Side-chain swaps in a nanobody against acetolactate synthase

Our target is acetolactate synthase from Pseudomonas: MRYLIRAEIDADILCRLLNQFALQGHVPAEVESSRREDWLDIALRVNTLPRYRAEVIAQRMRGMVSVCSVDLHVQGAETVLSAT

Our starting nanobody, numbered sequentially along the chain, is: EVQLVESGGGLVQPGGSLTLSCAASGSISSFNITAWYRQAPGKKRELVAGILGNGLTFYMDSVKGRFTISRDNAKNSVYLQMNSLRAEDTAVYYCAAWLIRGSREFSYWGQGTLVTVSS

Predicted starting complex, target first:
Amino acid sequence: MRYLIRAEIDADILCRLLNQFALQGHVPAEVESSRREDWLDIALRVNTLPRYRAEVIAQRMRGMVSVCSVDLHVQGAETVLSAT
Amino acid sequence: EVQLVESGGGLVQPGGSLTLSCAASGSISSFNITAWYRQAPGKKRELVAGILGNGLTFYMDSVKGRFTISRDNAKNSVYLQMNSLRAEDTAVYYCAAWLIRGSREFSYWGQGTLVTVSS
């Protein structure tokens, strides 16, 4: 499961985004950040997180100051199940 | 209540190496994130690198491949190994701790240590 986030350039935004997982009792498995000219592209991956909780975290991120968009991709879990 | 003390700053030549240390008064294993920030004169503070409580590390693009963050729980310290230093790495470096208590977020900051990269 991956979160694709676009945010304004702000020194604290990545750490605040990471705290959203801790508030729900989870930690990400991968953290990537790339600075563009006027924004940050942030990718967060989690290995095991119920869809309901993943959506709660995404909605909290969308409400944060400096967050422009959050896309939640759950496709990886369904693809793995085809090999069950 | 959390106190962080940075050390290891100094003057170094371009291409050189330096190790910064951050000693904590509270248990660093209780921090959600321990991170290094830097601020050059006249510029905004920026995130450099961080380490999560589970040991996962992350780096900003400007330092990837040159800097390594690590943690020693027995010494209650976080380190930043800086290699291939450049003039643009000149800044005051701050250690910060991010944690959650009672559904509230807290951040704590050290006083900083100066790194100067100059020939």

The structures and binding effects we discuss may be plausible, but all are predictions rather than measurements.

1. We begin with Leu52→Asp in the nanobody's CDR2, where leucine rests against the target's Pro28. The swap is computed to be strongly unfavorable, so the starting design remains our best so far, the incumbent. No reliable binding arrangement emerges, perhaps because a charge is costly to bury against this nonpolar surface.

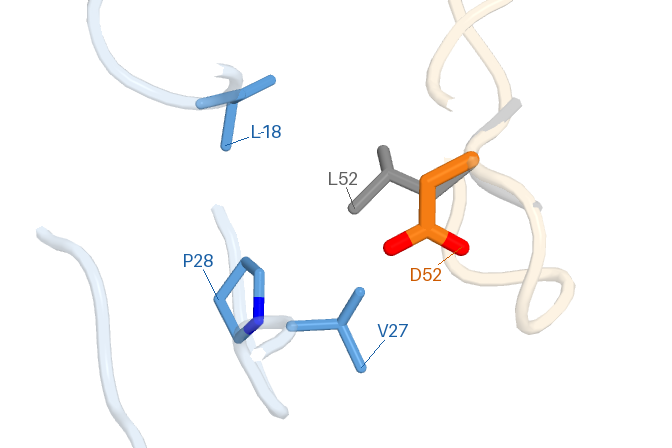
Leu52→Asp is laid onto the earlier pose, with the old side chain gray, the new one orange, and target Leu18, Val27 and Pro28 blue. Each close-up shows one of several predicted models, with close polar atoms joined by dashes; the text counts only contacts that most of the models share.

2. Leu56→Ala shortens a CDR2 side chain lying along the target's strand at Ala29, Glu30 and Val31. The computed effect is neutral, and the incumbent stays. Alanine only grazes target Pro28 and Ala29, while the nanobody's Glu105 gains a salt bridge to target Arg16. The leucine's bulk appears dispensable.

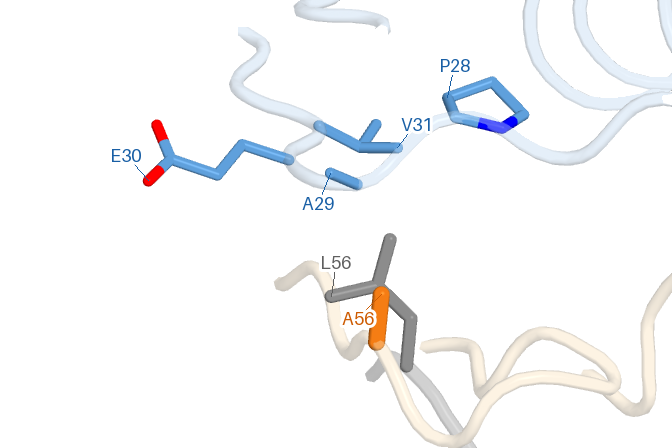
Leu56→Ala is shown with target Pro28, Ala29, Glu30 and Val31.

3. With Leu52→Phe, an aromatic ring replaces the leucine touching target Pro28. This candidate is computed to be highly unfavorable. It has no trustworthy pose, which suggests that being hydrophobic is not enough here and shape matters too.

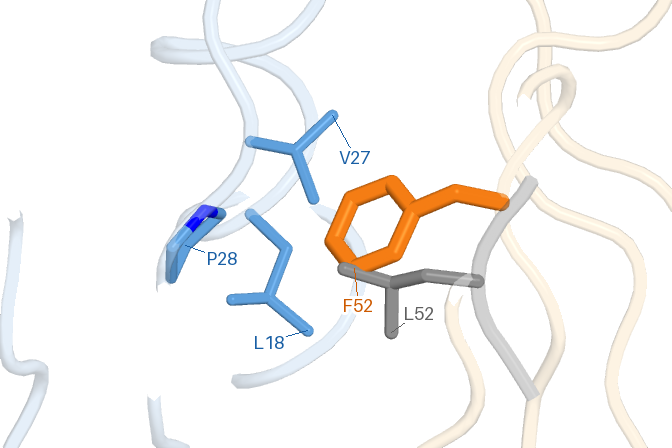
Leu52→Phe appears beside target Leu18, Val27 and Pro28.

4. Gly53→Ser adds a side chain at a CDR2 position with no lasting target contact. The swap is computed to be favorable and gives us a new incumbent. Serine brushes target Val27, and the nanobody's Glu105 now leans on target Leu23. With so little direct contact, serine may act by making the loop less flexible.

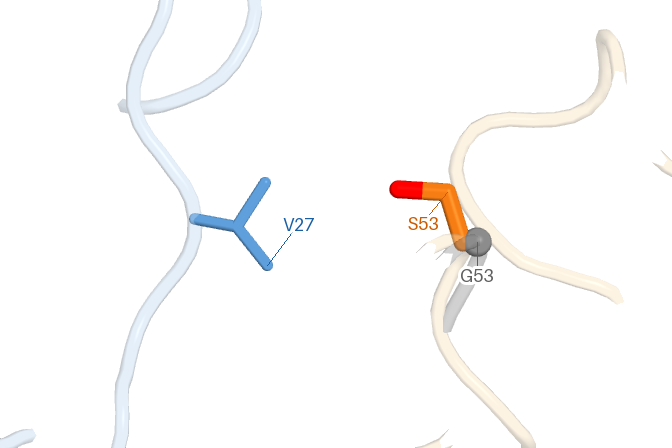
Gly53→Ser is shown with target Val27.

5. In CDR3, Ile100→Val trims a residue that meets Asn19 and Leu23 on the target's helix. The computed effect is favorable, and we carry valine forward alongside Ser53. It keeps those contacts and adds target Ala22, while the nanobody's Glu105 gains a hydrogen bond to target Asn19. The smaller side chain probably lets the loop settle more snugly.

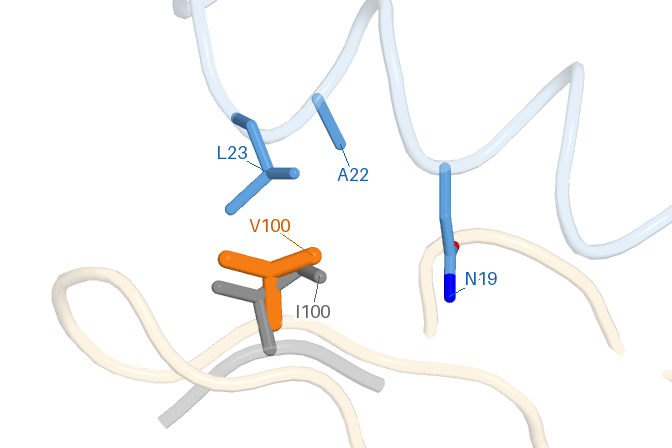
Ile100→Val appears with target Asn19, Ala22 and Leu23.

6. Trp98→Tyr changes the CDR3 ring spanning Asp12, Cys15 and Arg16 of the target's helix. It is computed to be unfavorable. Tyrosine retains only Cys15; the nanobody's Val100 also loses target Asn19, and its Glu105 loses a hydrogen bond to target Gln20. A single ring seems too small to cover this stretch.

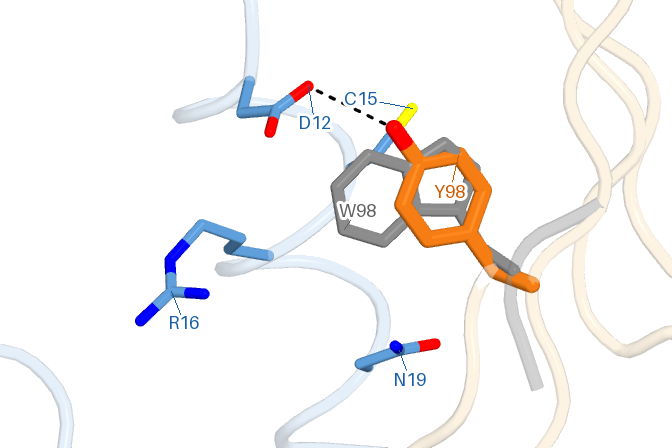
Trp98→Tyr is shown with target Asp12, Cys15, Arg16 and Asn19.

7. Trp98→Lys puts a flexible, positive side chain where the ring covers target Asp12, Cys15 and Arg16. The computed result is unfavorable. Lysine touches Cys15 and forms a salt bridge to Asp12, which also gains a hydrogen bond from the nanobody's Tyr37. But nanobody Arg45 loses its own bridge to Asp12, and Leu52 and Glu105 lose their links to target Pro28 and Gln20, respectively. The new charge pair apparently just displaces an existing one.

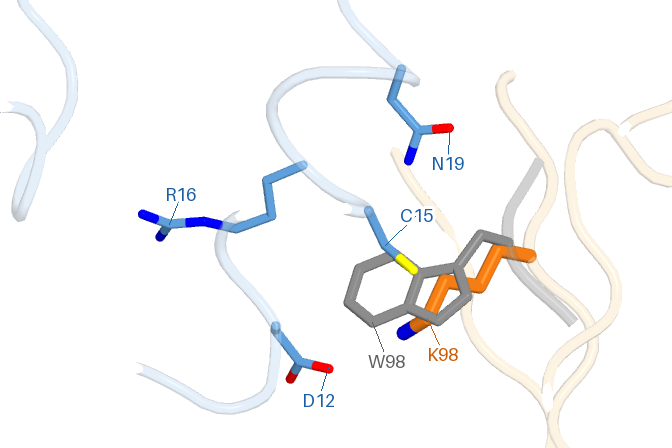
Trp98→Lys appears with target Asp12, Cys15, Arg16 and Asn19.

8. Phe106→Tyr adds a hydroxyl to a CDR3 residue with no persistent target contact. Predicted binding is essentially unchanged, so we keep phenylalanine. Tyrosine does not engage the target either, which probably explains the indifference.

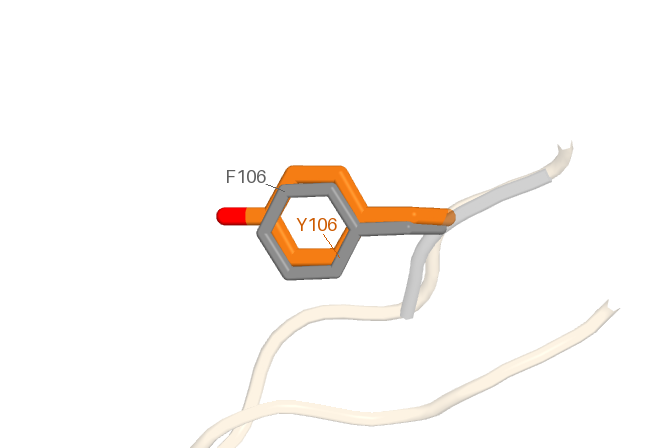
Phe106→Tyr is shown with no target residue near enough to draw.

9. Glu105→Gln removes the charge from a CDR3 residue that hydrogen-bonds to target Asn19 and Gln20 and touches Leu23. This swap is computed to be unfavorable. Glutamine still bonds to Asn19 and lies against it and Leu23, but the Gln20 bond is absent. A carboxylate may be better at accepting hydrogen bonds from these neighboring amides.

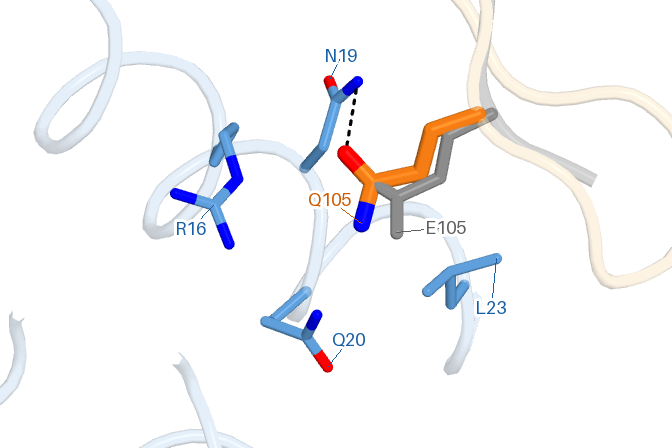
Glu105→Gln appears with target Arg16, Asn19, Gln20 and Leu23.

10. Next is Leu52→Tyr, at a leucine now nestled among target Leu18, Val27 and Pro28. The computed effect is severely unfavorable. No dependable complex is predicted; the long, rigid ring may not fit the space that leucine fills.

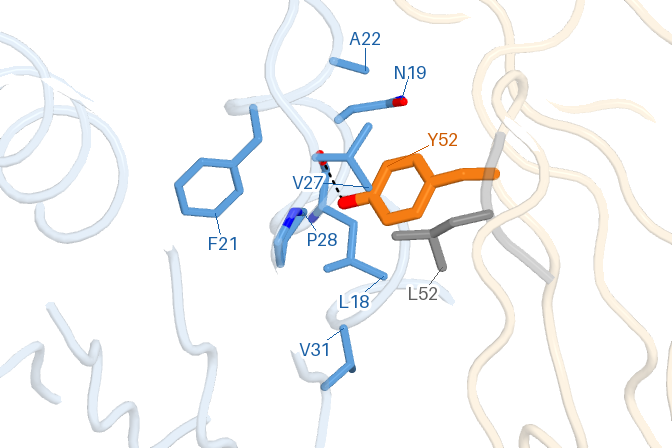
Leu52→Tyr is shown with target residues including Leu18, Val27, Pro28 and Val31.

11. Trp98→Ile substitutes a branched aliphatic side chain for the ring over target Asp12, Cys15 and Arg16. This candidate is computed to be strongly unfavorable. Isoleucine reaches only Cys15, and the nanobody's Glu105 lets go of target Gln20 and Leu23. A new hydrogen bond from nanobody Lys64 to the backbone of target Ser33 apparently cannot make up for the lost surface.

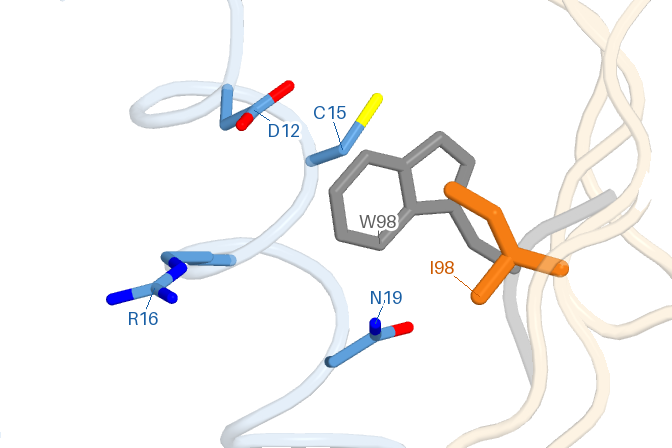
Trp98→Ile appears with target Asp12, Cys15, Arg16 and Asn19.

12. Leu52→Phe returns, now on an incumbent whose leucine contacts target Leu18, Val27 and Pro28. Again it is computed to be highly unfavorable, with no credible pose. The nanobody's Ser53 and Val100 seem to have made no room for a ring.

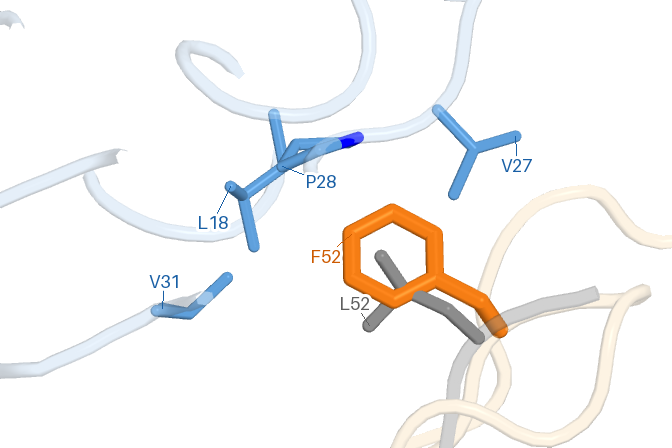
Leu52→Phe is shown with target Leu18, Val27, Pro28 and Val31.

13. Ser53→Leu enlarges the residue that skims target Val27. The change is computed to be unfavorable. Leucine finds no stable contact, so it probably adds hydrophobic surface without burying it against the target.

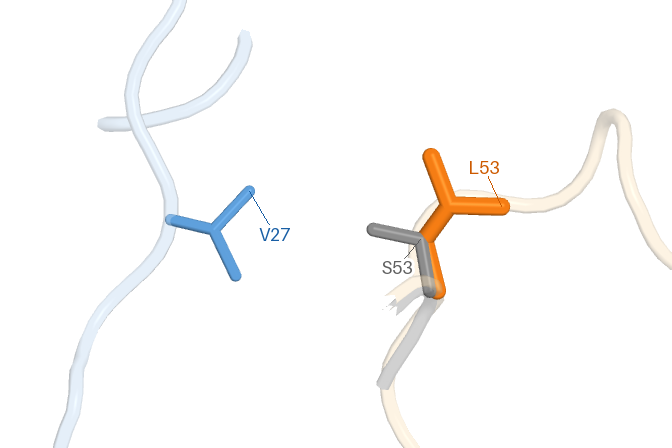
Ser53→Leu appears with target Val27.

14. In CDR1, Ala35→Leu replaces a methyl group just within reach of target Cys15. The computed outcome is strongly unfavorable. The candidate cannot be placed reliably on the target, so crowding at this position is only a guess.

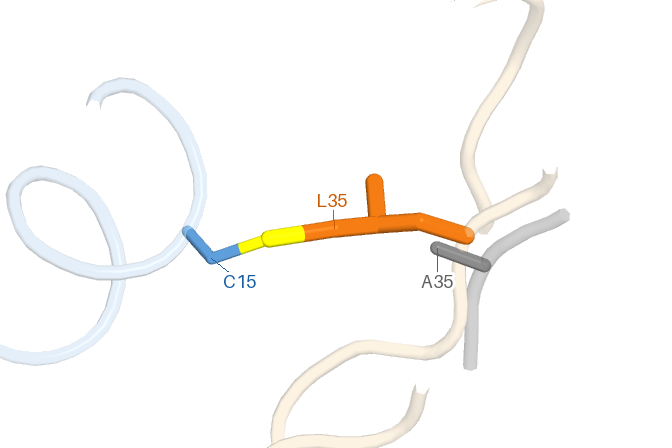
Ala35→Leu is shown with target Cys15.

15. Ser103→Glu brings a charge to a CDR3 position in glancing contact with target Leu23. It is computed to be about neutral, and serine stays. Glutamate touches Leu23 just as lightly, and its charge presumably remains in water.

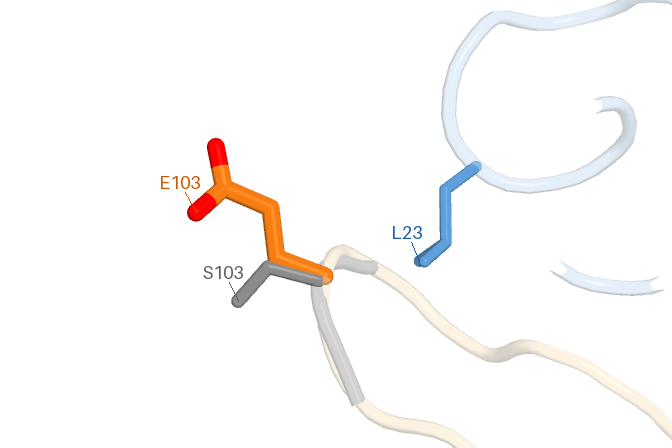
Ser103→Glu appears with target Leu23.

16. Ser53→Tyr places a ring where serine brushes target Val27. Against the incumbent, it is computed to be unfavorable. Tyrosine makes no lasting contact, while the nanobody's Leu52 loses target Val27 and its Val100 loses target Ala22. As with leucine, the bulk seems to buy nothing, and here it may disturb the fit.

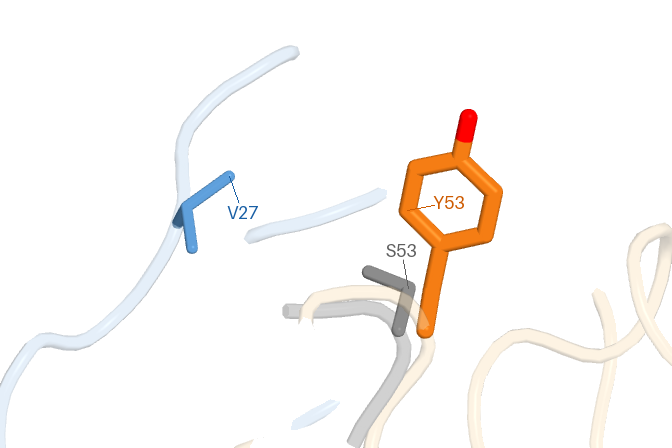
Ser53→Tyr is shown with target Val27.

17. We revisit Leu56→Ala, with leucine now lying against target Ala29 and Glu30. This time the swap is computed to be favorable, and the candidate becomes the incumbent. Alanine again only grazes target Pro28 and Ala29, but nanobody Leu52 gains target Val31, nanobody Asp61 meets target Ser34, and nanobody Lys64 hydrogen-bonds to the backbone of target Ser33. Less bulk may allow a closer approach to the strand. Since the same swap is neutral in the starting design, the benefit seems to depend on Ser53, Val100 or both.

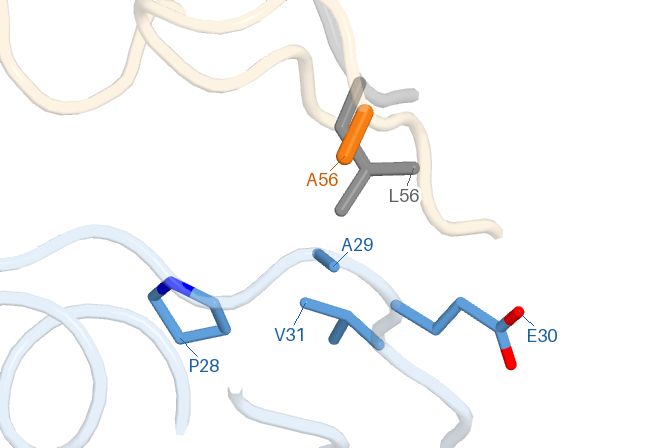
Leu56→Ala appears with target Pro28, Ala29, Glu30 and Val31.

18. Trp98→Leu exchanges the ring against target Asp12, Cys15 and Arg16 for a smaller hydrophobic group. The computed effect is strongly unfavorable. Leucine holds only Cys15. The nanobody's Asn32 loses its hydrogen bond to the backbone of target Leu18, and its Leu52 and Glu105 part from target Val31 and Leu23, respectively. Tryptophan's breadth may help seat the whole interface.

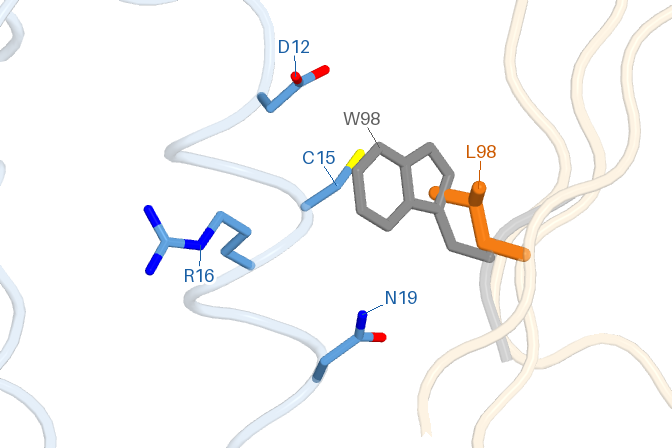
Trp98→Leu is shown with target Asp12, Cys15, Arg16 and Asn19.

19. Asn54→Phe alters a CDR2 residue that touches target Val27 and hydrogen-bonds to the backbone of target Pro28. It is computed to be very unfavorable, and no convincing pose results. Phenylalanine's side chain cannot make that bond and may also crowd the target's loop.

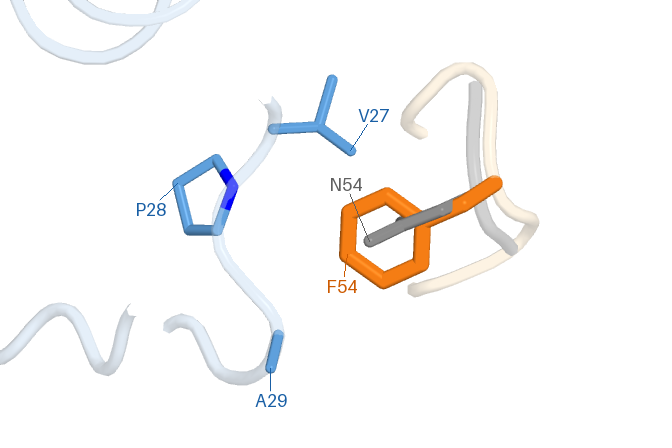
Asn54→Phe appears with target Val27, Pro28 and Ala29.

The best design carries Gly53→Ser + Leu56→Ala + Ile100→Val. It is computed to be far more favorable than the start, with a confidently modelled interface: EVQLVESGGGLVQPGGSLTLSCAASGSISSFNITAWYRQAPGKKRELVAGILSNGATFYMDSVKGRFTISRDNAKNSVYLQMNSLRAEDTAVYYCAAWLVRGSREFSYWGQGTLVTVSS

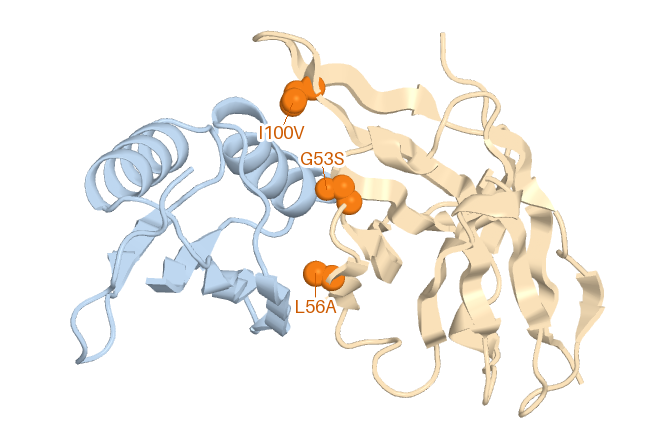
The final complex shows the target in pale blue and the nanobody in pale orange, with the changed side chains as orange spheres.

So what does this target want from a binder? Along its helix, the predictions favor the nanobody's broad Trp98 over target Asp12, Cys15 and Arg16, a compact Val100 against target Asn19, Ala22 and Leu23, and the Glu105 carboxylate bonding to target Asn19 and Gln20. In CDR2, they favor aliphatic Leu52 among target Leu18, Val27, Pro28 and Val31, polar Asn54 at the target loop's backbone, a small serine at 53 and, in this setting, alanine at 56.

Other nanobody residues support the modelled interface, though no swap tests them. Arg45 pairs with target Asp12, while Ile33, Leu47 and Phe58 cover the nonpolar patch around target Leu14 and Leu18. The nanobody's Asn32, Asp61 and Lys64 hydrogen-bond to the target's backbone.

The swaps at nanobody positions 103 and 106 make little computed difference. The predictions argue against glutamine at 105, smaller substitutes for Trp98, aspartate or aromatic rings at 52, and bulky side chains at 35, 53 and 54.